User: The target is a type III secretion protein from Pseudomonadota: MRRVFNVIDRGIANSPTNTETAPDNSIEAIQGTWAQALRCDFGRTRDAMLCRLAETTQELAHQYPNDAKVLLWNGIVLTGYAKSLGGLCALQFQAHAKASLERAIALAPNDGAAYLYLGLLYDHSPAAPYGFGDENIARSLLEQGLKLTLNSAEQLRRA

The starting nanobody is: QVQLQESGGGLVQAGGSLRLSCAASRSIGYIGKMNWYRQPPGMQRELVATISFVGRTNYADSVKGRFTISRDRARNTVYLQMNSLKPEDTGVYYCNAIERIIGSRDSYNYWGQGTQVTVSS

Folding the sequences together gives this model.
Amino acid sequence: MRRVFNVIDRGIANSPTNTETAPDNSIEAIQGTWAQALRCDFGRTRDAMLCRLAETTQELAHQYPNDAKVLLWNGIVLTGYAKSLGGLCALQFQAHAKASLERAIALAPNDGAAYLYLGLLYDHSPAAPYGFGDENIARSLLEQGLKLTLNSAEQLRRA
Amino acid sequence: QVQLQESGGGLVQAGGSLRLSCAASRSIGYIGKMNWYRQPPGMQRELVATISFVGRTNYADSVKGRFTISRDRARNTVYLQMNSLKPEDTGVYYCNAIERIIGSRDSYNYWGQGTQVTVSS
């Protein structure tokens, strides 16, 4: 019997110093579609918007793997899509959203948004062993995210 | 890191149907996409069907309308339902998974060993 090789297909081995970011209009389009989806009633139309948006954010996260804003929005969108699926099916998307938000925090630790969304994930995920839910971790993340967001808003008002 | 095992191949007469299965050793929901390829006798391997992480599907023109890719996330299994089979569909069918990792442009390809499909006239 002939073995089919497992092939590791390496794209561009990007150096840690690559700061390439997604075009601003790509992020603005994601934000706009997200806002539009949130205005839709729960149902097939909203779910289809979130599904297409999740595919877009996944592709951008691959193209721009060190863009904290792309990773944030990938996490936000996957969290929303997971809610539209519900149940145990949602766990795979929740885990992927968690990884994306954790990376966003690592790249931009002073941006409160990723903390807020990660906190929501910990609050809504089932507790072990089915998910990663934890009320104490959720509270800590939400508090940190709110603190950072309030600091940023205060700084903008002084400008 | 992901092991893929195909099954469901065999000999079938033209006009018949087969359902191929590809079982993954861990969750394929975190893997960017899953593909079915085929290699006809004496020809190069060609893409047949794709299912993305979120479930969007695409097909080669030669199989569109006859083949359907689907996924059972709980069983870590991807299927290829092949209807209205033709002798031209004969070949070795391979399952392929493309894994993408948050924070990297790298893509990791995993291939199954293949399953033979033979369509007799």

How does it sit on the target?

Advisor: The structures and binding changes discussed here all come from computation rather than measurement. Numbering runs sequentially along each chain, not by an antibody scheme.

The binder's CDR1 and framework R73 lie near target Q92. CDR2 rests on helices, between target E55 and the aromatic Y81, F93 and H96. CDR3 reaches from target E59, H62 and R103 to the target's N-terminal stretch. This design is our first reference, and each variant is built on the reference and compared with it.

User: What does G103F do?

Advisor: Binder G103, in CDR3, only grazes target P65, N66 and R103. With phenylalanine, predicted affinity falls. No reliable pose emerges, but the ring may be too bulky for this spot.

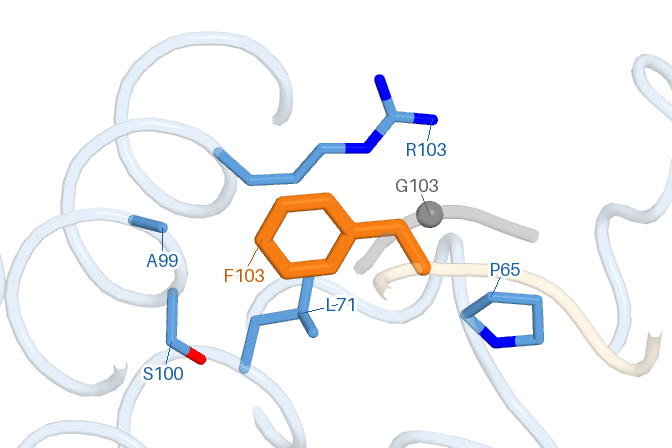
G103F near target P65, L71 and R103, with the old residue gray, the new one orange and the target blue. Here and below, any dashes link polar atoms that lie close in one sampled model; the text goes by what most predictions agree on, which may be fewer bonds.

User: And S52E?

Advisor: Binder S52, in CDR2, lightly touches target E55. The variant scores below the reference. Its placement is uncertain, though repulsion between neighboring glutamates is a plausible cause.

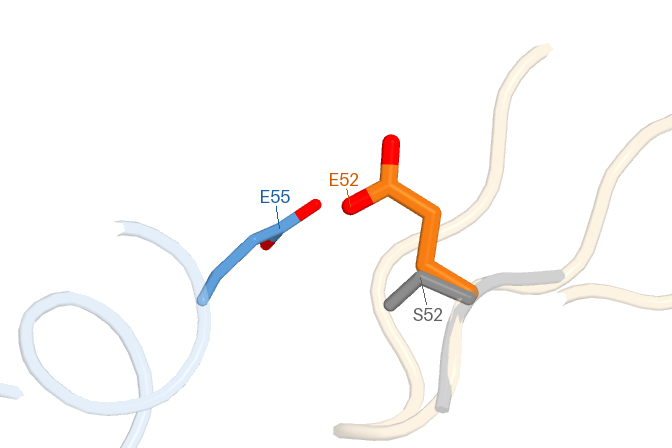
S52E laid onto the reference pose, beside target E55.

User: What about D106E+N109E?

Advisor: In CDR3, D106 forms a salt bridge with target R10, while N109 hydrogen-bonds to target D9 and pairs backbones with target V7. The calculation disfavors the pair and finds no dependable pose. A new acid might repel target D9, but either replacement could be responsible.

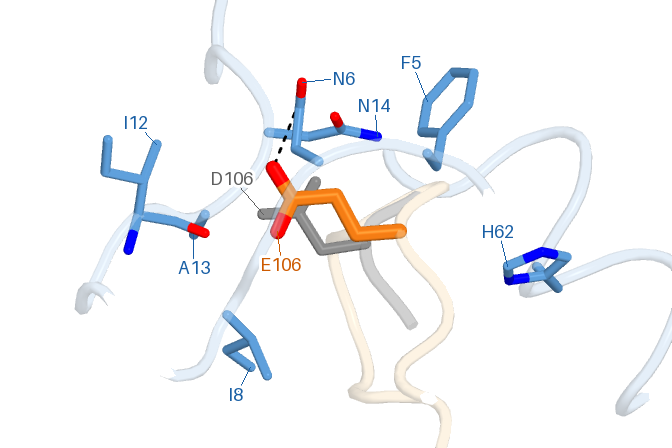
D106E with target residues including I8, I12 and H62.

User: How does D106S+Y108Q fare?

Advisor: Binder D106 pairs with target R10, and binder Y108 rests against target I8. The modelled interaction gets weaker. The new contacts are unclear; losing the charge, the aromatic packing or both could explain it.

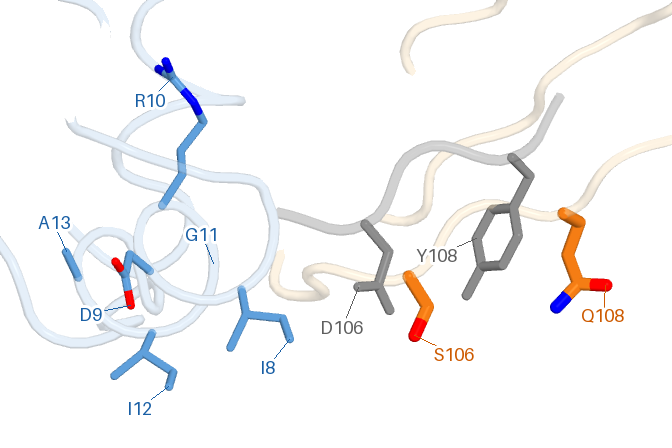
D106S+Y108Q beside target I8 through A13.

User: What happens with R100L?

Advisor: R100, in CDR3, makes a salt bridge with target E59 and leans on target H62. Predicted affinity is lower with leucine. The pose is unsettled, but leucine cannot pair with an acid, which probably matters.

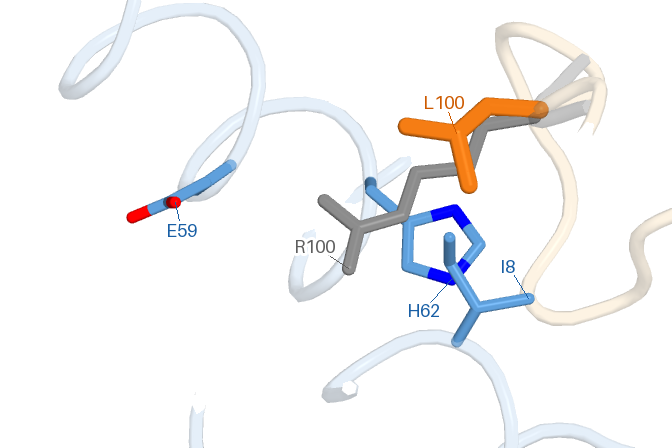
R100L with target I8, E59 and H62.

User: And R105I?

Advisor: Binder R105 pairs with target E20, hydrogen-bonds to the target's Q63 backbone and lies against its P65. This variant scores below the reference and cannot be placed reliably. A short, branched hydrocarbon may suit this largely polar site poorly.

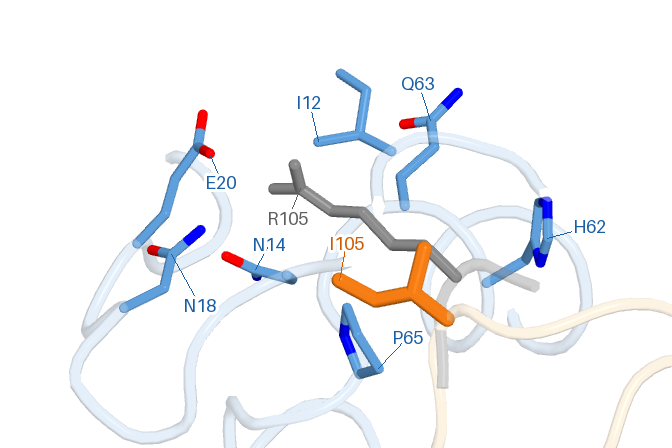
R105I laid onto the reference pose, near target E20, Q63 and P65.

User: What does F53L do?

Advisor: F53, in CDR2, nestles among target Q58, L78, F93 and H96. Predicted affinity falls. There is no trustworthy pose to explain why, but hydrophobic character alone seems insufficient here.

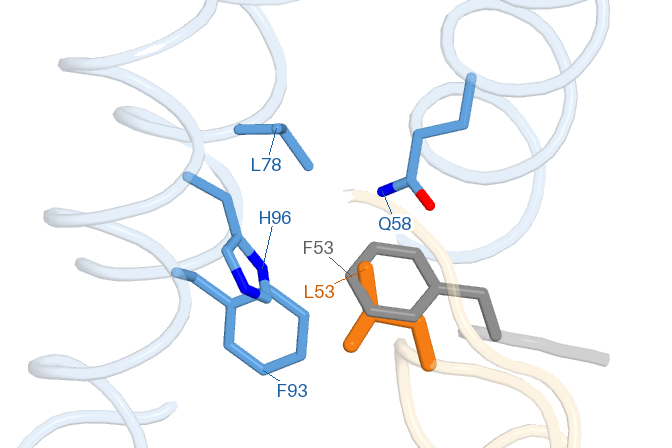
F53L among target Q58, L78, F93 and H96.

User: How about G29S+D106Q?

Advisor: G29, in CDR1, brushes target Q92, and binder D106 has its salt bridge to target R10. The pair is disfavored by the calculation, with no clear pose. Every variant altering D106 has scored lower, which suggests aspartate is useful, but each also carries another replacement.

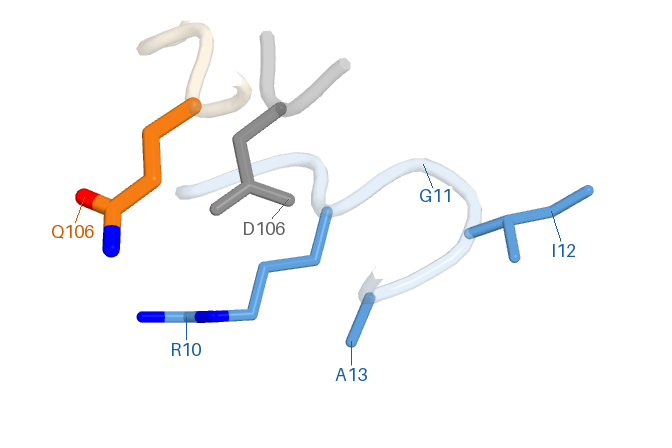
D106Q laid onto the reference pose, beside target R10 through A13.

User: And S107K?

Advisor: S107, in CDR3, skims target I8 through G11 and H62. The modelled interaction weakens, so the starting design remains the reference. The geometry is uncertain; lysine might crowd this stretch or repel target R10.

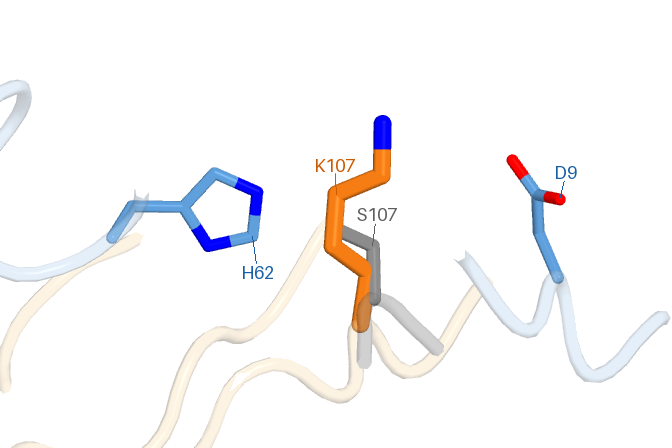
S107K laid onto the reference pose, near target D9 and H62.

User: What happens with F53N?

Advisor: Binder F53, again, sits against target Q58, L78, F93 and H96. Predicted affinity rises, and this variant becomes the reference.

N53 hydrogen-bonds to target Q58 and still touches F93. Binder I31 gains contact with target Q58, while binder V54 gains target F93 and loses A54. Since the similarly sized leucine scores lower, the likely advantage is an amide that gives Q58 a polar partner.

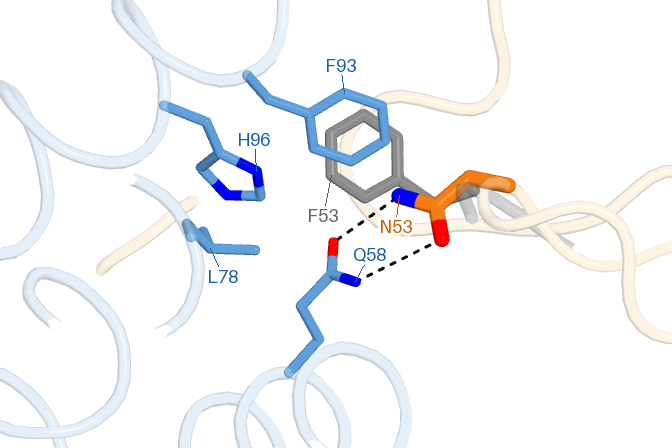
F53N among target Q58, L78, F93 and H96.

User: What about R105Q?

Advisor: In this reference, binder R105 hydrogen-bonds through its backbone to target H62, bonds to the target's Q63 backbone and rests on its P65. Predicted affinity is about unchanged, so the reference keeps arginine.

The pose shifts, yet glutamine makes the same contacts. Taken with R105I, this suggests that a long polar side chain matters more than charge.

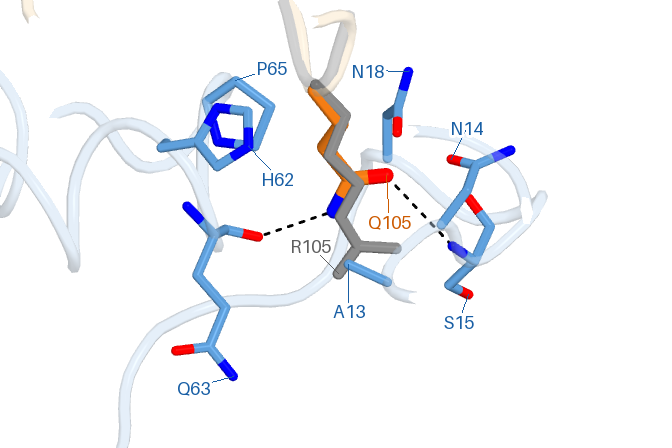
R105Q near target H62, Q63 and P65, with the earlier binder laid onto the new pose.

User: How does G32A+Y108Q fare?

Advisor: Neither binder G32, in CDR1, nor binder Y108 now touches the target consistently. The variant scores above the reference, and both replacements carry forward.

The new residues make no steady contact either. The pose shifts, binder I31 leaves target Q58, and binder V54 loses its backbone hydrogen bond to target Y81. These contacts do not explain the gain, and neither replacement can be credited alone.

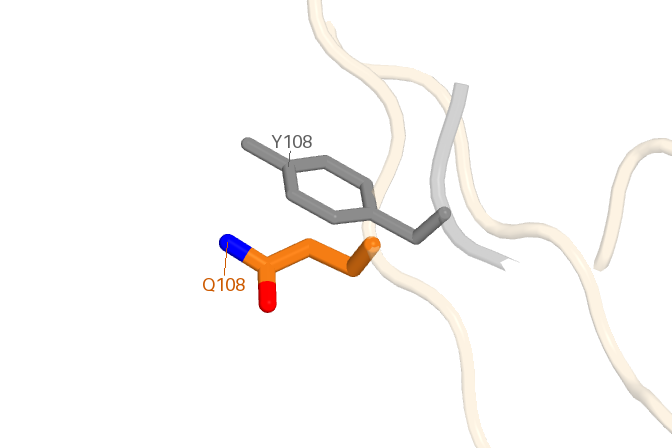
Y108Q, with no target residue close enough to be drawn.

User: And R100Y?

Advisor: Binder R100 still pairs with target E59 and leans on target H62. Predicted affinity is lower, so arginine stays.

Tyrosine touches both residues and hydrogen-bonds to E59. Elsewhere, the binder's G29 backbone bonds to target H96, and binder I102 loses target S100. With leucine also disfavored, the positive charge appears to be what counts.

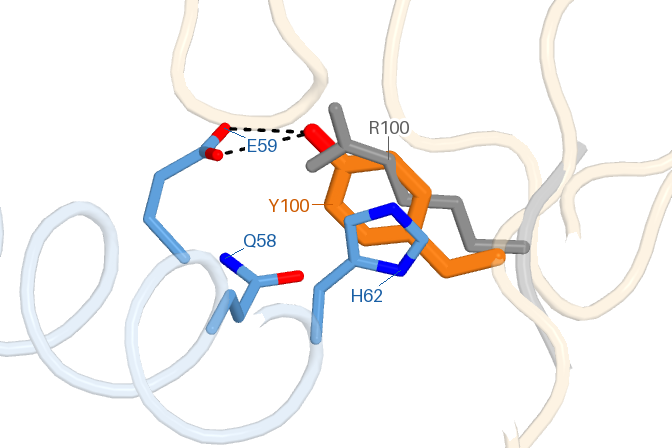
R100Y with target Q58, E59 and H62.

User: What does N53G+S104G do?

Advisor: Binder N53 bonds to target Q58 and touches F93, while S104, in CDR3, grazes target H62 and P65. Predicted affinity falls sharply, and the reference stands. No reliable pose emerges. Losing the amide could be costly, as could making both loops more flexible, but the effects cannot be separated.

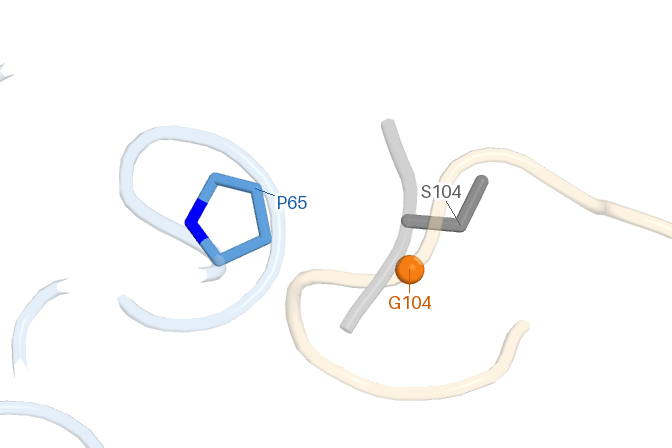
S104G laid onto the reference pose, beside target P65.

User: How about G103R?

Advisor: Binder G103 lies just within reach of target P65, N66 and R103. The variant scores far below the reference and has no settled placement. Repulsion from target R103 may contribute, but since neutral phenylalanine is also disfavored, limited room or a need for glycine's backbone freedom fits better.

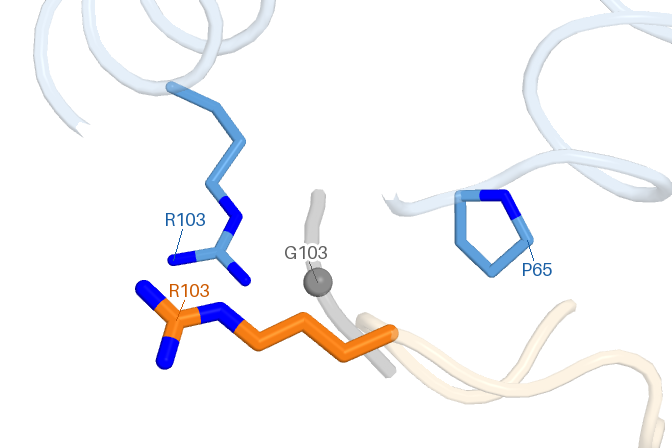
G103R near target P65 and R103.

User: What happens with R56L?

Advisor: R56, in CDR2, lies against target E55 and forms a salt bridge with it. The modelled interaction gets stronger, and L56 joins the reference.

Leucine packs against target C51, R52 and E55, and binder V54 regains its backbone bond to target Y81. Nonpolar packing probably outweighs the salt bridge, and removing a positive charge near target R52 may help.

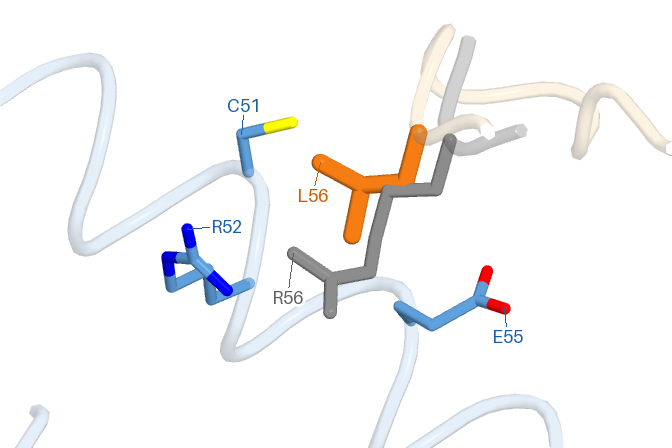
R56L with target C51, R52 and E55.

User: Which design comes out best overall?

Advisor: The one carrying G32A+F53N+R56L+Y108Q: QVQLQESGGGLVQAGGSLRLSCAASRSIGYIAKMNWYRQPPGMQRELVATISNVGLTNYADSVKGRFTISRDRARNTVYLQMNSLKPEDTGVYYCNAIERIIGSRDSQNYWGQGTQVTVSS

Its predicted affinity is far higher than the starting design's, although the modelled interface is only moderately confident.

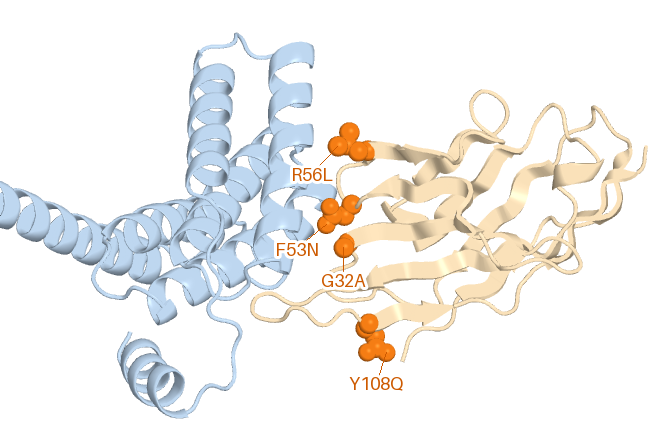
The final complex, with the target pale blue, the binder pale orange and the side chains from G32A+F53N+R56L+Y108Q as orange spheres.

User: What does this target want from a binder?

Advisor: The predictions favor a CDR2 that mixes small polar and nonpolar side chains. S52 and N53 hydrogen-bond to target E55 and Q58 respectively, while V54 and L56 cover the patch around target C51, with V54 reaching target Y81 and F93.

In CDR3, they favor a positive charge at 100 facing target E59, glycine at 103, and a long polar residue at 105 beside target P65. Binder I102 against target A99, S100 and R103, Y30 against target H96, and R73 bonded to target Q92 also carry the interface, though no variant tests them. Binder A32 and Q108 are favored as a pair, for unclear reasons.

On the binder, the calculation argues against glutamate at 52, leucine at 53, neutral replacements at 100, bulk at 103, isoleucine at 105 and lysine at 107. Changes at 106 and 109, and glycines at 53 and 104, also call for caution, though that evidence comes only from combined replacements.